The target is a nucleotidyltransferase from Hyphomicrobiales, or possibly one domain of it, and the binder is a nanobody.

Target sequence: MIDREEIILSLRRLQPRLRERGISRLAIFGSRARGNPRPDSDLDVLVDIKPETKFSLIDLVGISHIIGDELGLSANMFMRRSLEPGLANTIRPEIIEVFND

Starting nanobody: QVQLVETGGGLVQAGGSLRLSCATSGFDFRIASLGWYRQAPGKERELVASISSSGYTYYADSVKGRFTISRDNAKNTISLEMNSLKPDDTAVYYCNIFSPLLRGFDNWGQGTQVTVSS

The two are predicted to dock like this:
């Protein structure tokens, strides 16, 4: 089972590809960030978009496919700008920043 | 030359099931992501489901739990299993390469009509 450090390193390797698709900042949360995942746990990914980038659902789905193929994990994608306040509060203590432009 | 041929559509009662198939050629299927799209009369074509080269999937909220996308790398095909069909699922269904970077990719097949009656 891929561990947290390997997840972080793999996501950092993807930074140039993700930047080209409009991602300025990427973090993880959830059980894989906490270090207590089940083998079938998804990876919860939080992203910020560059200010002037047109970014749609198609783009977000594309990011999830890149992450899935690279890491071998299903990715649940969340945009920071659309995050529900309750969830934002819940995940704040467990967020791990992977990269921030 | 990229070719995409959709089959398996038809007329079905609400609550019924259909299985669509998409035969592909002219590109390296093993490394491609692919999607199923649909277009109802007077509406924009919309992404219904997609599948990455390694099999990671996305489903539109309107079809989650009812539709299943799959791929067969040996046959260079993708399929869409559609269960619990609703009249709102009535549309022409298309398959295509899924690539957000190639949004202007306009090589569409003829599609296959799915009609769901009440």
């Amino acid at each position: 089972m891929i561990d947290r450090e390997e997840i972080i390193l793999s996501l950092r390797r993807l930074q140039p590809r993700l930047r080209e698709r409009g991602i300025s900042r990427l973090a993880i949360f959830g059980s894989r960030a906490r270090g207590n995942p089940r083998p079938d746990s998804d990876l919860d990914v939080l992203v910020d978009i560059k200010p002037e980038t047109k970014f749609s659902l198609i783009d977000l789905v594309g990011i999830s496919h890149i992450i899935g193929d690279e890491l071998g994990l299903s990715a649940n994608m969340f945009m920071r700008r659309s995050l529900e306040p309750g969830l934002a509060n819940t995940i704040r203590p467990e967020i791990i920043e992977v990269f921030n432009d | 030359q990229v070719q995409l041929v959709e089959t398996g559509g038809g007329l079905v009662q609400a609550g019924g099931s259909l299985r669509l198939s998409c035969a592909t050629s002219g590109f390296d299927f093993r490394i491609a992501s692919l999607g199923w799209y649909r277009q109802a009369p007077g509406k924009e074509r919309e992404l219904v489901a997609s599948i990455s080269s390694s099999g990671y999937t996305y489903y539109a909220d309107s079809v989650k739990g009812r539709f299943t996308i799959s791929r067969d790398n040996a046959k260079n095909t993708i399929s869409l299993e559609m269960n619990s069909l609703k009249p709102d699922d009535t549309a022409v269904y298309y398959c295509n390469i899924f690539s957000p970077l190639l949004r202007g990719f306009d090589n569409w097949g003829q599609g296959t009509q799915v009609t769901v009656s009440s």

The site on the target is mostly helical, taking in Glu20, Arg21, Leu57, Ile58, Asp59, Val61, Gly62, His65, Gly68 and Asp69, with Gly72, Leu73 and Ser74 in an adjoining loop. Numbering runs sequentially along each chain rather than by an antibody scheme.

All structures and outcomes here come from computer prediction, and none has been measured in an experiment. Every edit is made to the nanobody, and each mutant is compared with the baseline, the best design so far.

## Y56Q

What happens when Y56Q puts glutamine into CDR2? The mutant ranks far worse and cannot be placed reliably on the target. The binder's Tyr56 lies against target Gly68, Asp69, Gly72, Leu73 and Ser74, and hydrogen-bonds to the Gly72 backbone. Glutamine can also form hydrogen bonds, but probably cannot replace the ring's broad, flat surface.

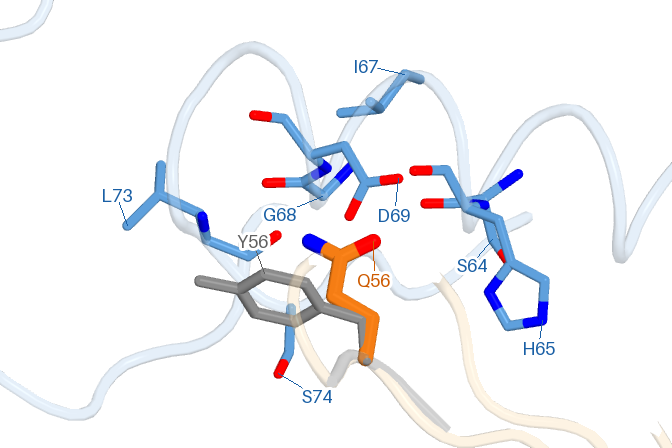
Y56Q is overlaid on the baseline pose near target His65, Gly68 and Leu73, with the old side chain gray, the new one orange and target residues blue. Here and below, any dashes link polar atoms that lie close in one sampled model; a bond that most other predictions lack is treated as absent in the text.

## S50T and P100L

How does S50T in CDR2 fare alongside P100L in CDR3? Predicted binding is greatly reduced, and no dependable pose emerges. The binder's Ser50 hydrogen-bonds to target His65, while its Pro100 rests on target Ile58, Asp59 and Gly62. Threonine adds a methyl group and leucine releases proline's backbone constraint, so either could be responsible.

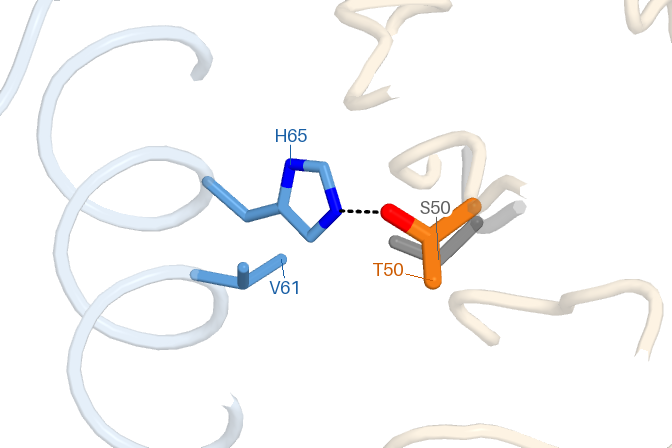
S50T is shown with target Val61 and His65.

## S50F and Y58E

What follows from pairing S50F and Y58E in CDR2? The model finds this mutant much less likely to bind and cannot settle its position. Phenylalanine removes the hydroxyl that bonds to target His65. Glutamate brings a charge where the binder's Tyr58 covers target Leu57 and Val61, both hydrophobic. The two effects cannot be separated.

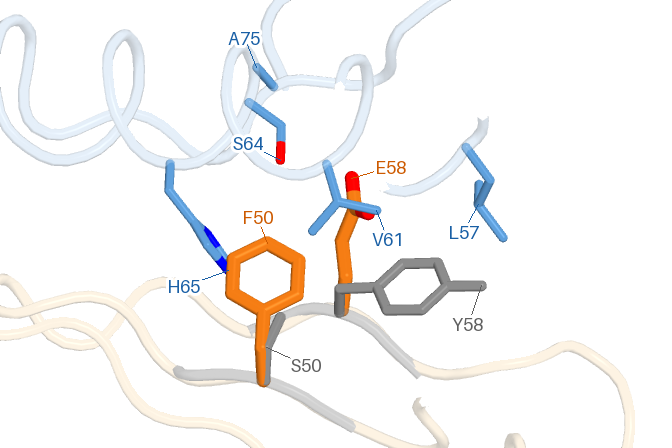
S50F and Y58E are overlaid on the baseline pose near target Leu57, Val61 and His65.

## S53P

What does S53P do in CDR2? The modelled interaction gets much weaker, leaving no trustworthy arrangement. The binder's Ser53 hydrogen-bonds to target Asp69. Proline has neither a hydroxyl nor a backbone NH to offer a carboxylate, and it may also distort the loop.

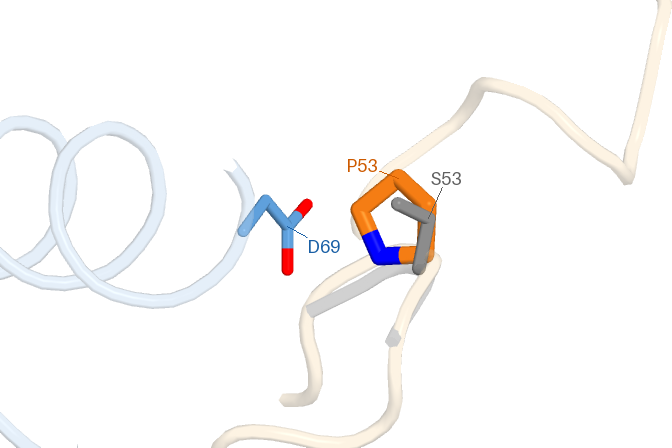
S53P is shown with target Asp69.

## S50A and Y58G

How do the smaller CDR2 residues of S50A and Y58G compare? They rank far below the baseline, with the pose left uncertain. Alanine gives up the hydrogen bond to target His65, and glycine removes the ring covering target Leu57 and Val61. Either loss, or both, could explain the drop.

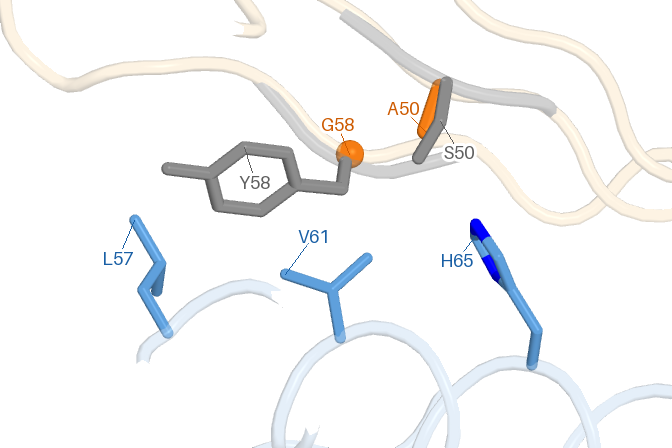
S50A and Y58G are overlaid on the baseline pose near target Leu57, Val61 and His65.

## Y58K

What is the effect of Y58K in CDR2? Predicted binding falls sharply, and the complex has no reliable geometry. Lysine has a hydrocarbon stem, but it is flexible and ends in a charge. It probably covers target Leu57 and Val61 less well than tyrosine's ring does.

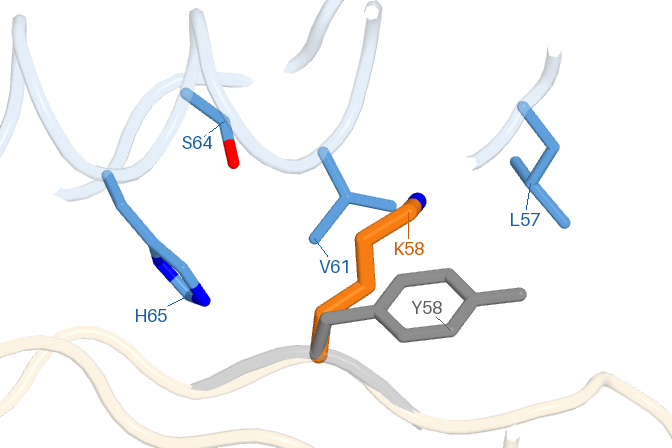
Y58K is overlaid on the baseline pose near target Leu57 and Val61.

## S54D

How does CDR2 respond to S54D? By the model, binding becomes far less likely, and no convincing pose is found. The binder's Ser54 sits against target Asp69 and hydrogen-bonds to it through both side chain and backbone. Aspartate replaces a donor with a negative charge, which likely repels Asp69.

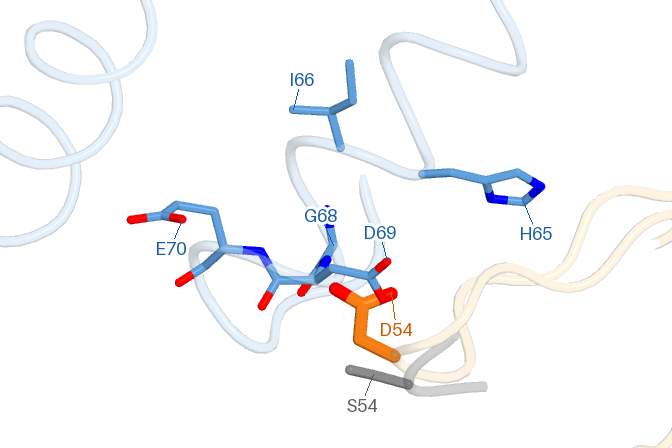
S54D is overlaid on the baseline pose near target Asp69 and Glu70.

## T57H

What comes of T57H, also in CDR2? The mutant ranks much worse, and its placement is unreliable. The binder's Thr57 only grazes target His65, so the contacts do not explain a loss this large.

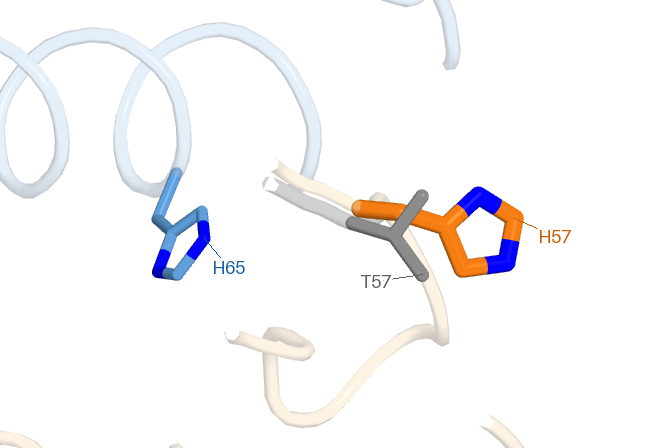
T57H is shown with target His65.

## T57L

And what of T57L at the same position? The modelled interaction is again far weaker, with no settled pose. Since both a polar ring and a hydrophobic chain do poorly, threonine may be supporting the shape of CDR2. Its glancing contact with target His65 cannot confirm that.

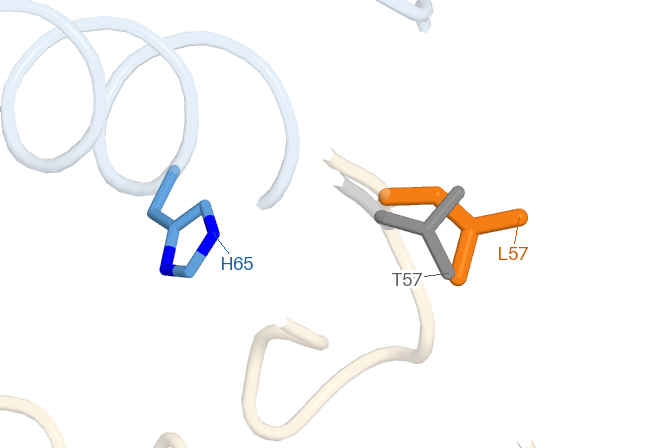
T57L is shown with target His65.

## S52Q

What changes with S52Q in CDR2? Predicted binding drops steeply, and the nanobody has no well-defined position. The binder's Ser52 nestles against target His65 while hydrogen-bonding to target Asp69. Glutamine is polar too, but is probably too long to do both in that space.

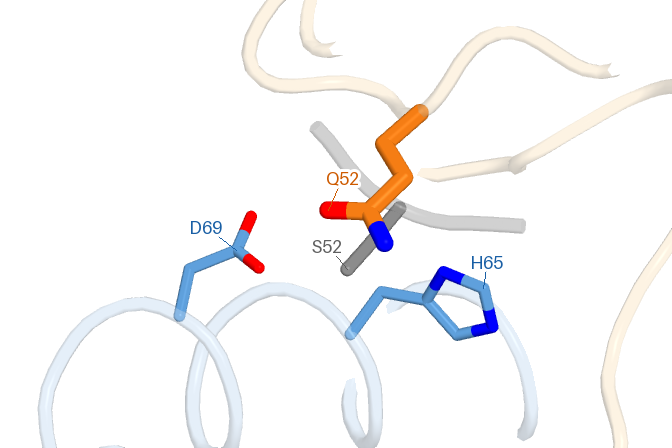
S52Q is shown with target His65 and Asp69.

## Y58H

How does Y58H, which exchanges one CDR2 ring for another, perform? It ranks far worse and yields no credible pose. Histidine is smaller and more polar than tyrosine. Together with the lysine result, this suggests that target Leu57 and Val61 favor a large, mostly nonpolar partner.

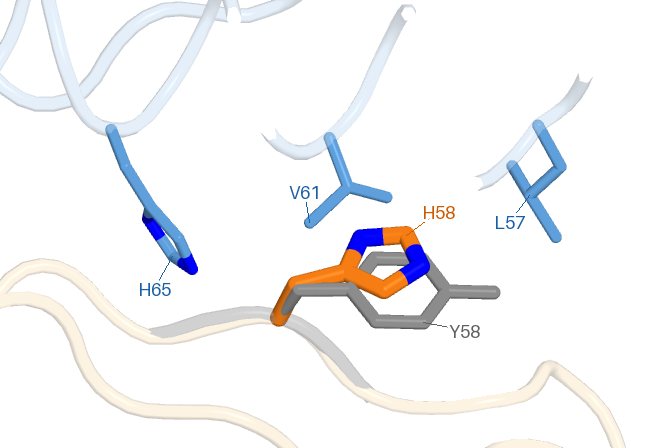
Y58H is overlaid on the baseline pose near target Leu57 and Val61.

## S33V and R103P

What happens with S33V in CDR1 and R103P in CDR3? The mutant is predicted to be much less likely to bind, and its pose is unresolved. The binder's Ser33 only brushes target His65, whereas its Arg103 forms a salt bridge with target Asp59. Proline cannot form that bridge and may bend CDR3, but valine's added bulk could matter too.

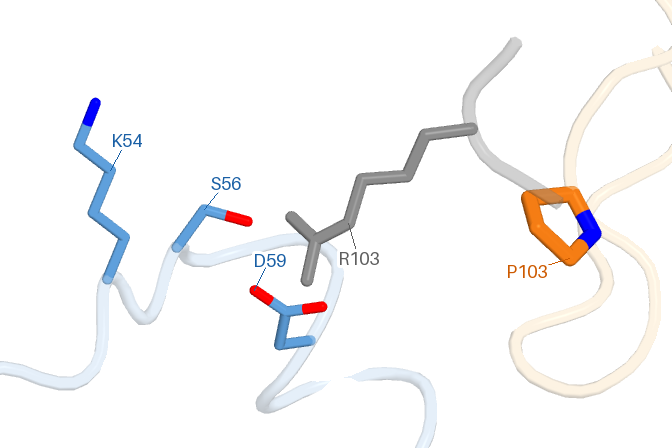
R103P is shown with target Lys54, Ser56 and Asp59.

## Y56I

Where does Y56I in CDR2 rank? It falls far below the baseline, without a dependable pose. Isoleucine is hydrophobic, but its branched shape probably cannot lie across target Gly68 and Gly72 as tyrosine does. Like glutamine, it lacks both the ring and the hydroxyl.

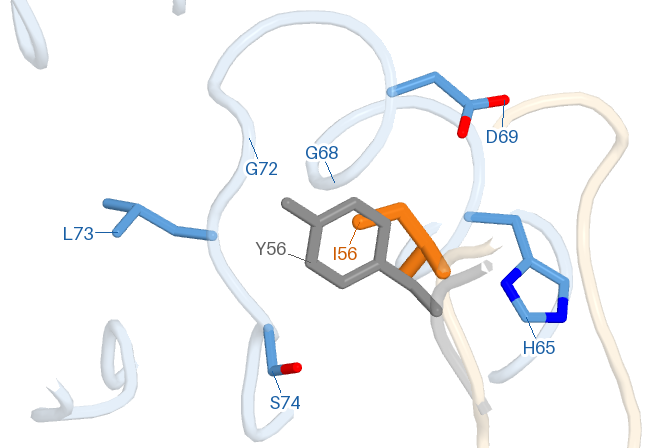
Y56I is shown with target Gly68, Gly72, Leu73 and Ser74.

## F98W

What does F98W do in CDR3? The modelled interaction weakens greatly, and the model cannot place the mutant with confidence. The binder's Phe98 fits against target Ile58, Val61, Gly62 and His65. Tryptophan's larger ring system may crowd this stretch of helix.

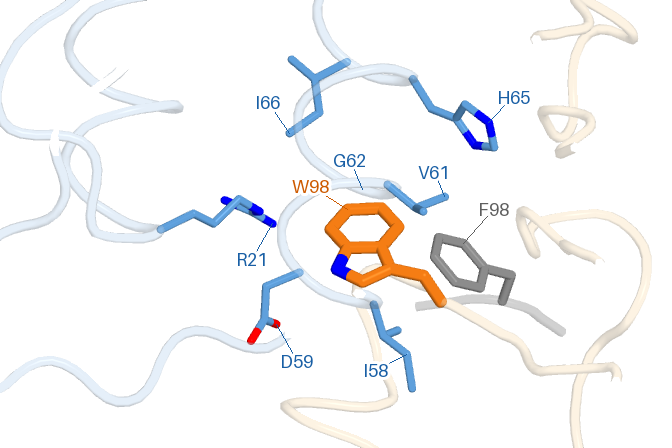
F98W is shown with target Ile58, Val61, Gly62 and His65.

## G55S and F98L

How does G55S in CDR2 fare with F98L in CDR3? Predicted binding is improved, and this mutant becomes the baseline, carrying both edits forward. The binder's Gly55 grazes target Asp69, but serine there makes no consistent contact. Leu98 keeps phenylalanine's packing on target Ile58 and Val61 while giving up Gly62 and His65.

Elsewhere, the binder's framework residue Leu47, already against target Ile58, now also reaches Val61. The salt bridge from binder Arg103 to target Asp59 disappears, so it is evidently not essential. A smaller residue at 98 may let the hydrophobic surfaces settle together, which would fit the tryptophan result, but neither edit is tested alone.

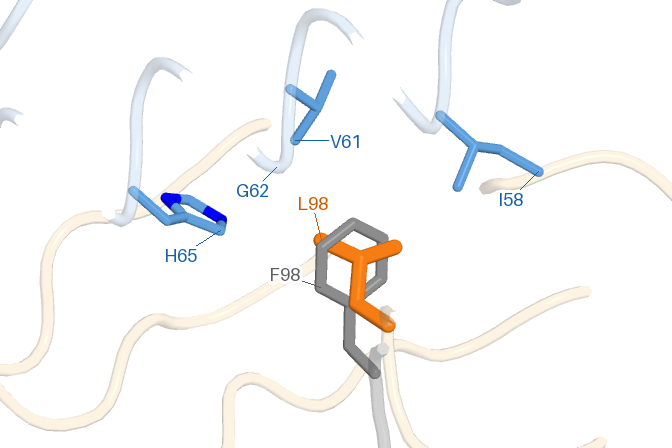
F98L is shown with target Ile58, Val61, Gly62 and His65.

## P100G and L101G

What results from two glycines in CDR3, P100G and L101G? Predicted binding is essentially unchanged, so the baseline stays. The binder's Pro100 packs against target Ile58 and Asp59, which Gly100 only skims. Gly101 loses leucine's contact with target Arg21 but gains a backbone hydrogen bond to Asp59. The new bond may offset the lost packing, or these side chains may contribute little.

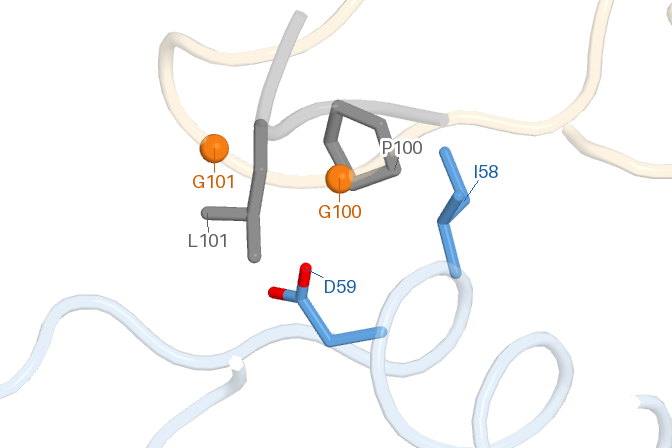
P100G and L101G are shown near target Ile58 and Asp59, with the baseline overlaid on the mutant's pose.

## S50L

What does S50L do on its own in CDR2? The mutant ranks far worse and has no reliable pose. Leucine cannot reproduce serine's hydrogen bond to target His65, and it needs more room. This edit shows that a change at binder position 50 alone can undo the predicted interface.

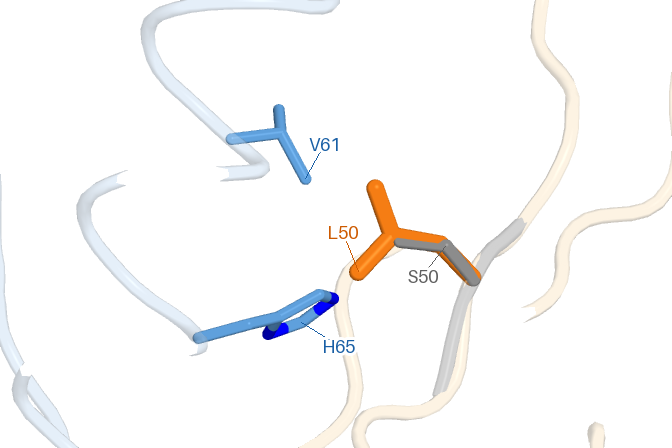
S50L is overlaid on the baseline pose near target Val61 and His65.

## Y56F

What happens when Y56F removes a hydroxyl from CDR2? The modelled interaction gets stronger, and the edit joins G55S and F98L in the baseline. The binder's Phe56 still lies against target Gly68, Gly72, Leu73 and Ser74. It loses tyrosine's contact with Asp69 and the hydrogen bonds to the Gly72 and Leu73 backbone.

Given the glutamine and isoleucine results, the flat ring appears to be what matters. The hydroxyl's bonds may not repay the cost of removing it from water, though the contacts alone do not explain the gain.

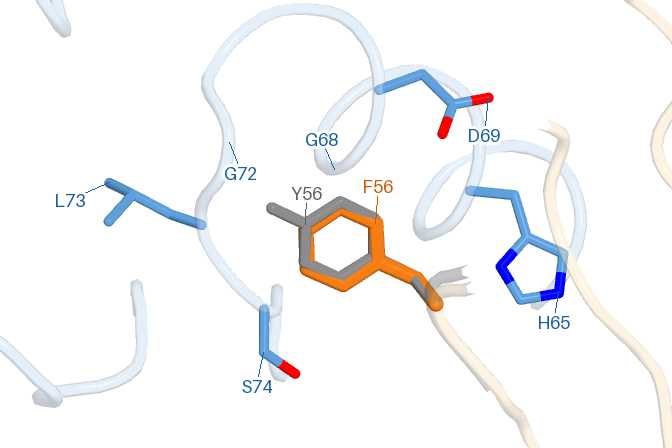
Y56F is shown with target Gly68, Gly72, Leu73 and Ser74.

## S50T and Y58N

How do S50T and Y58N act together in CDR2? By the model, the mutant is far less likely to bind and cannot be placed securely, so neither edit is kept. Threonine retains a hydroxyl, but its methyl may disturb the hydrogen bond to target His65. Small, polar asparagine replaces the ring that covers target Val61. Y58K and Y58H each do badly alone, so threonine need not be the cause.

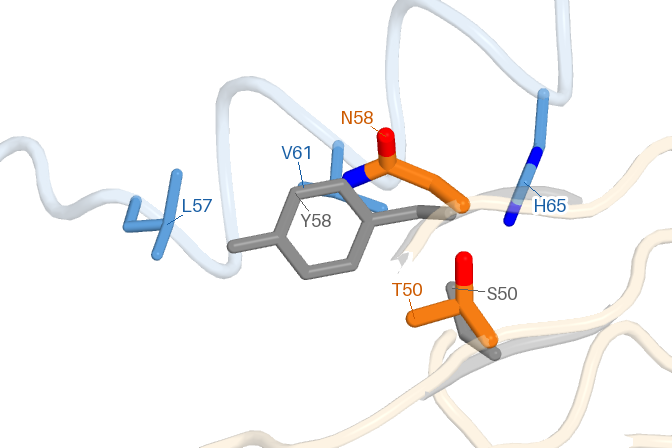
S50T and Y58N are overlaid on the baseline pose near target Leu57, Val61 and His65.

## The resulting design

The best design carries G55S, Y56F and F98L. It ranks far better than the starting nanobody, although confidence in its predicted interface is only moderate.

Final nanobody: QVQLVETGGGLVQAGGSLRLSCATSGFDFRIASLGWYRQAPGKERELVASISSSSFTYYADSVKGRFTISRDNAKNTISLEMNSLKPDDTAVYYCNILSPLLRGFDNWGQGTQVTVSS

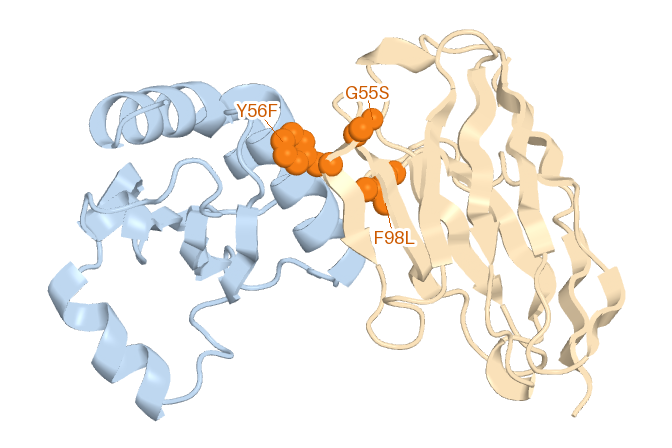
The final complex shows the target in pale blue and the binder in pale orange, with side chains that differ from the start as orange spheres.

## What this target wants

The predictions favor small hydrogen-bond donors facing the target's polar helix residues. Binder Ser50 bonds to target His65, and binder Ser52, Ser53 and Ser54 gather around target Asp69. Bulk at 50 or 52, proline at 53 and negative charge at 54 are all disfavored. Binder Thr57 is also best kept, for reasons its contacts leave unclear.

At binder position 56, the model prefers a flat aromatic ring over target Gly68 and Gly72 to Ser74, with phenylalanine ahead of tyrosine and glutamine and isoleucine far behind.

Target Ile58 and Val61 call for hydrophobic cover, supplied by binder Leu47, Tyr58 and Leu98. The predictions favor keeping tyrosine at 58, avoiding charged or smaller polar replacements. At 98 they disfavor tryptophan and support leucine, though only as tested with G55S. Binder positions 100 and 101 tolerate a pair of glycines, and the best design does without the salt bridge to target Asp59.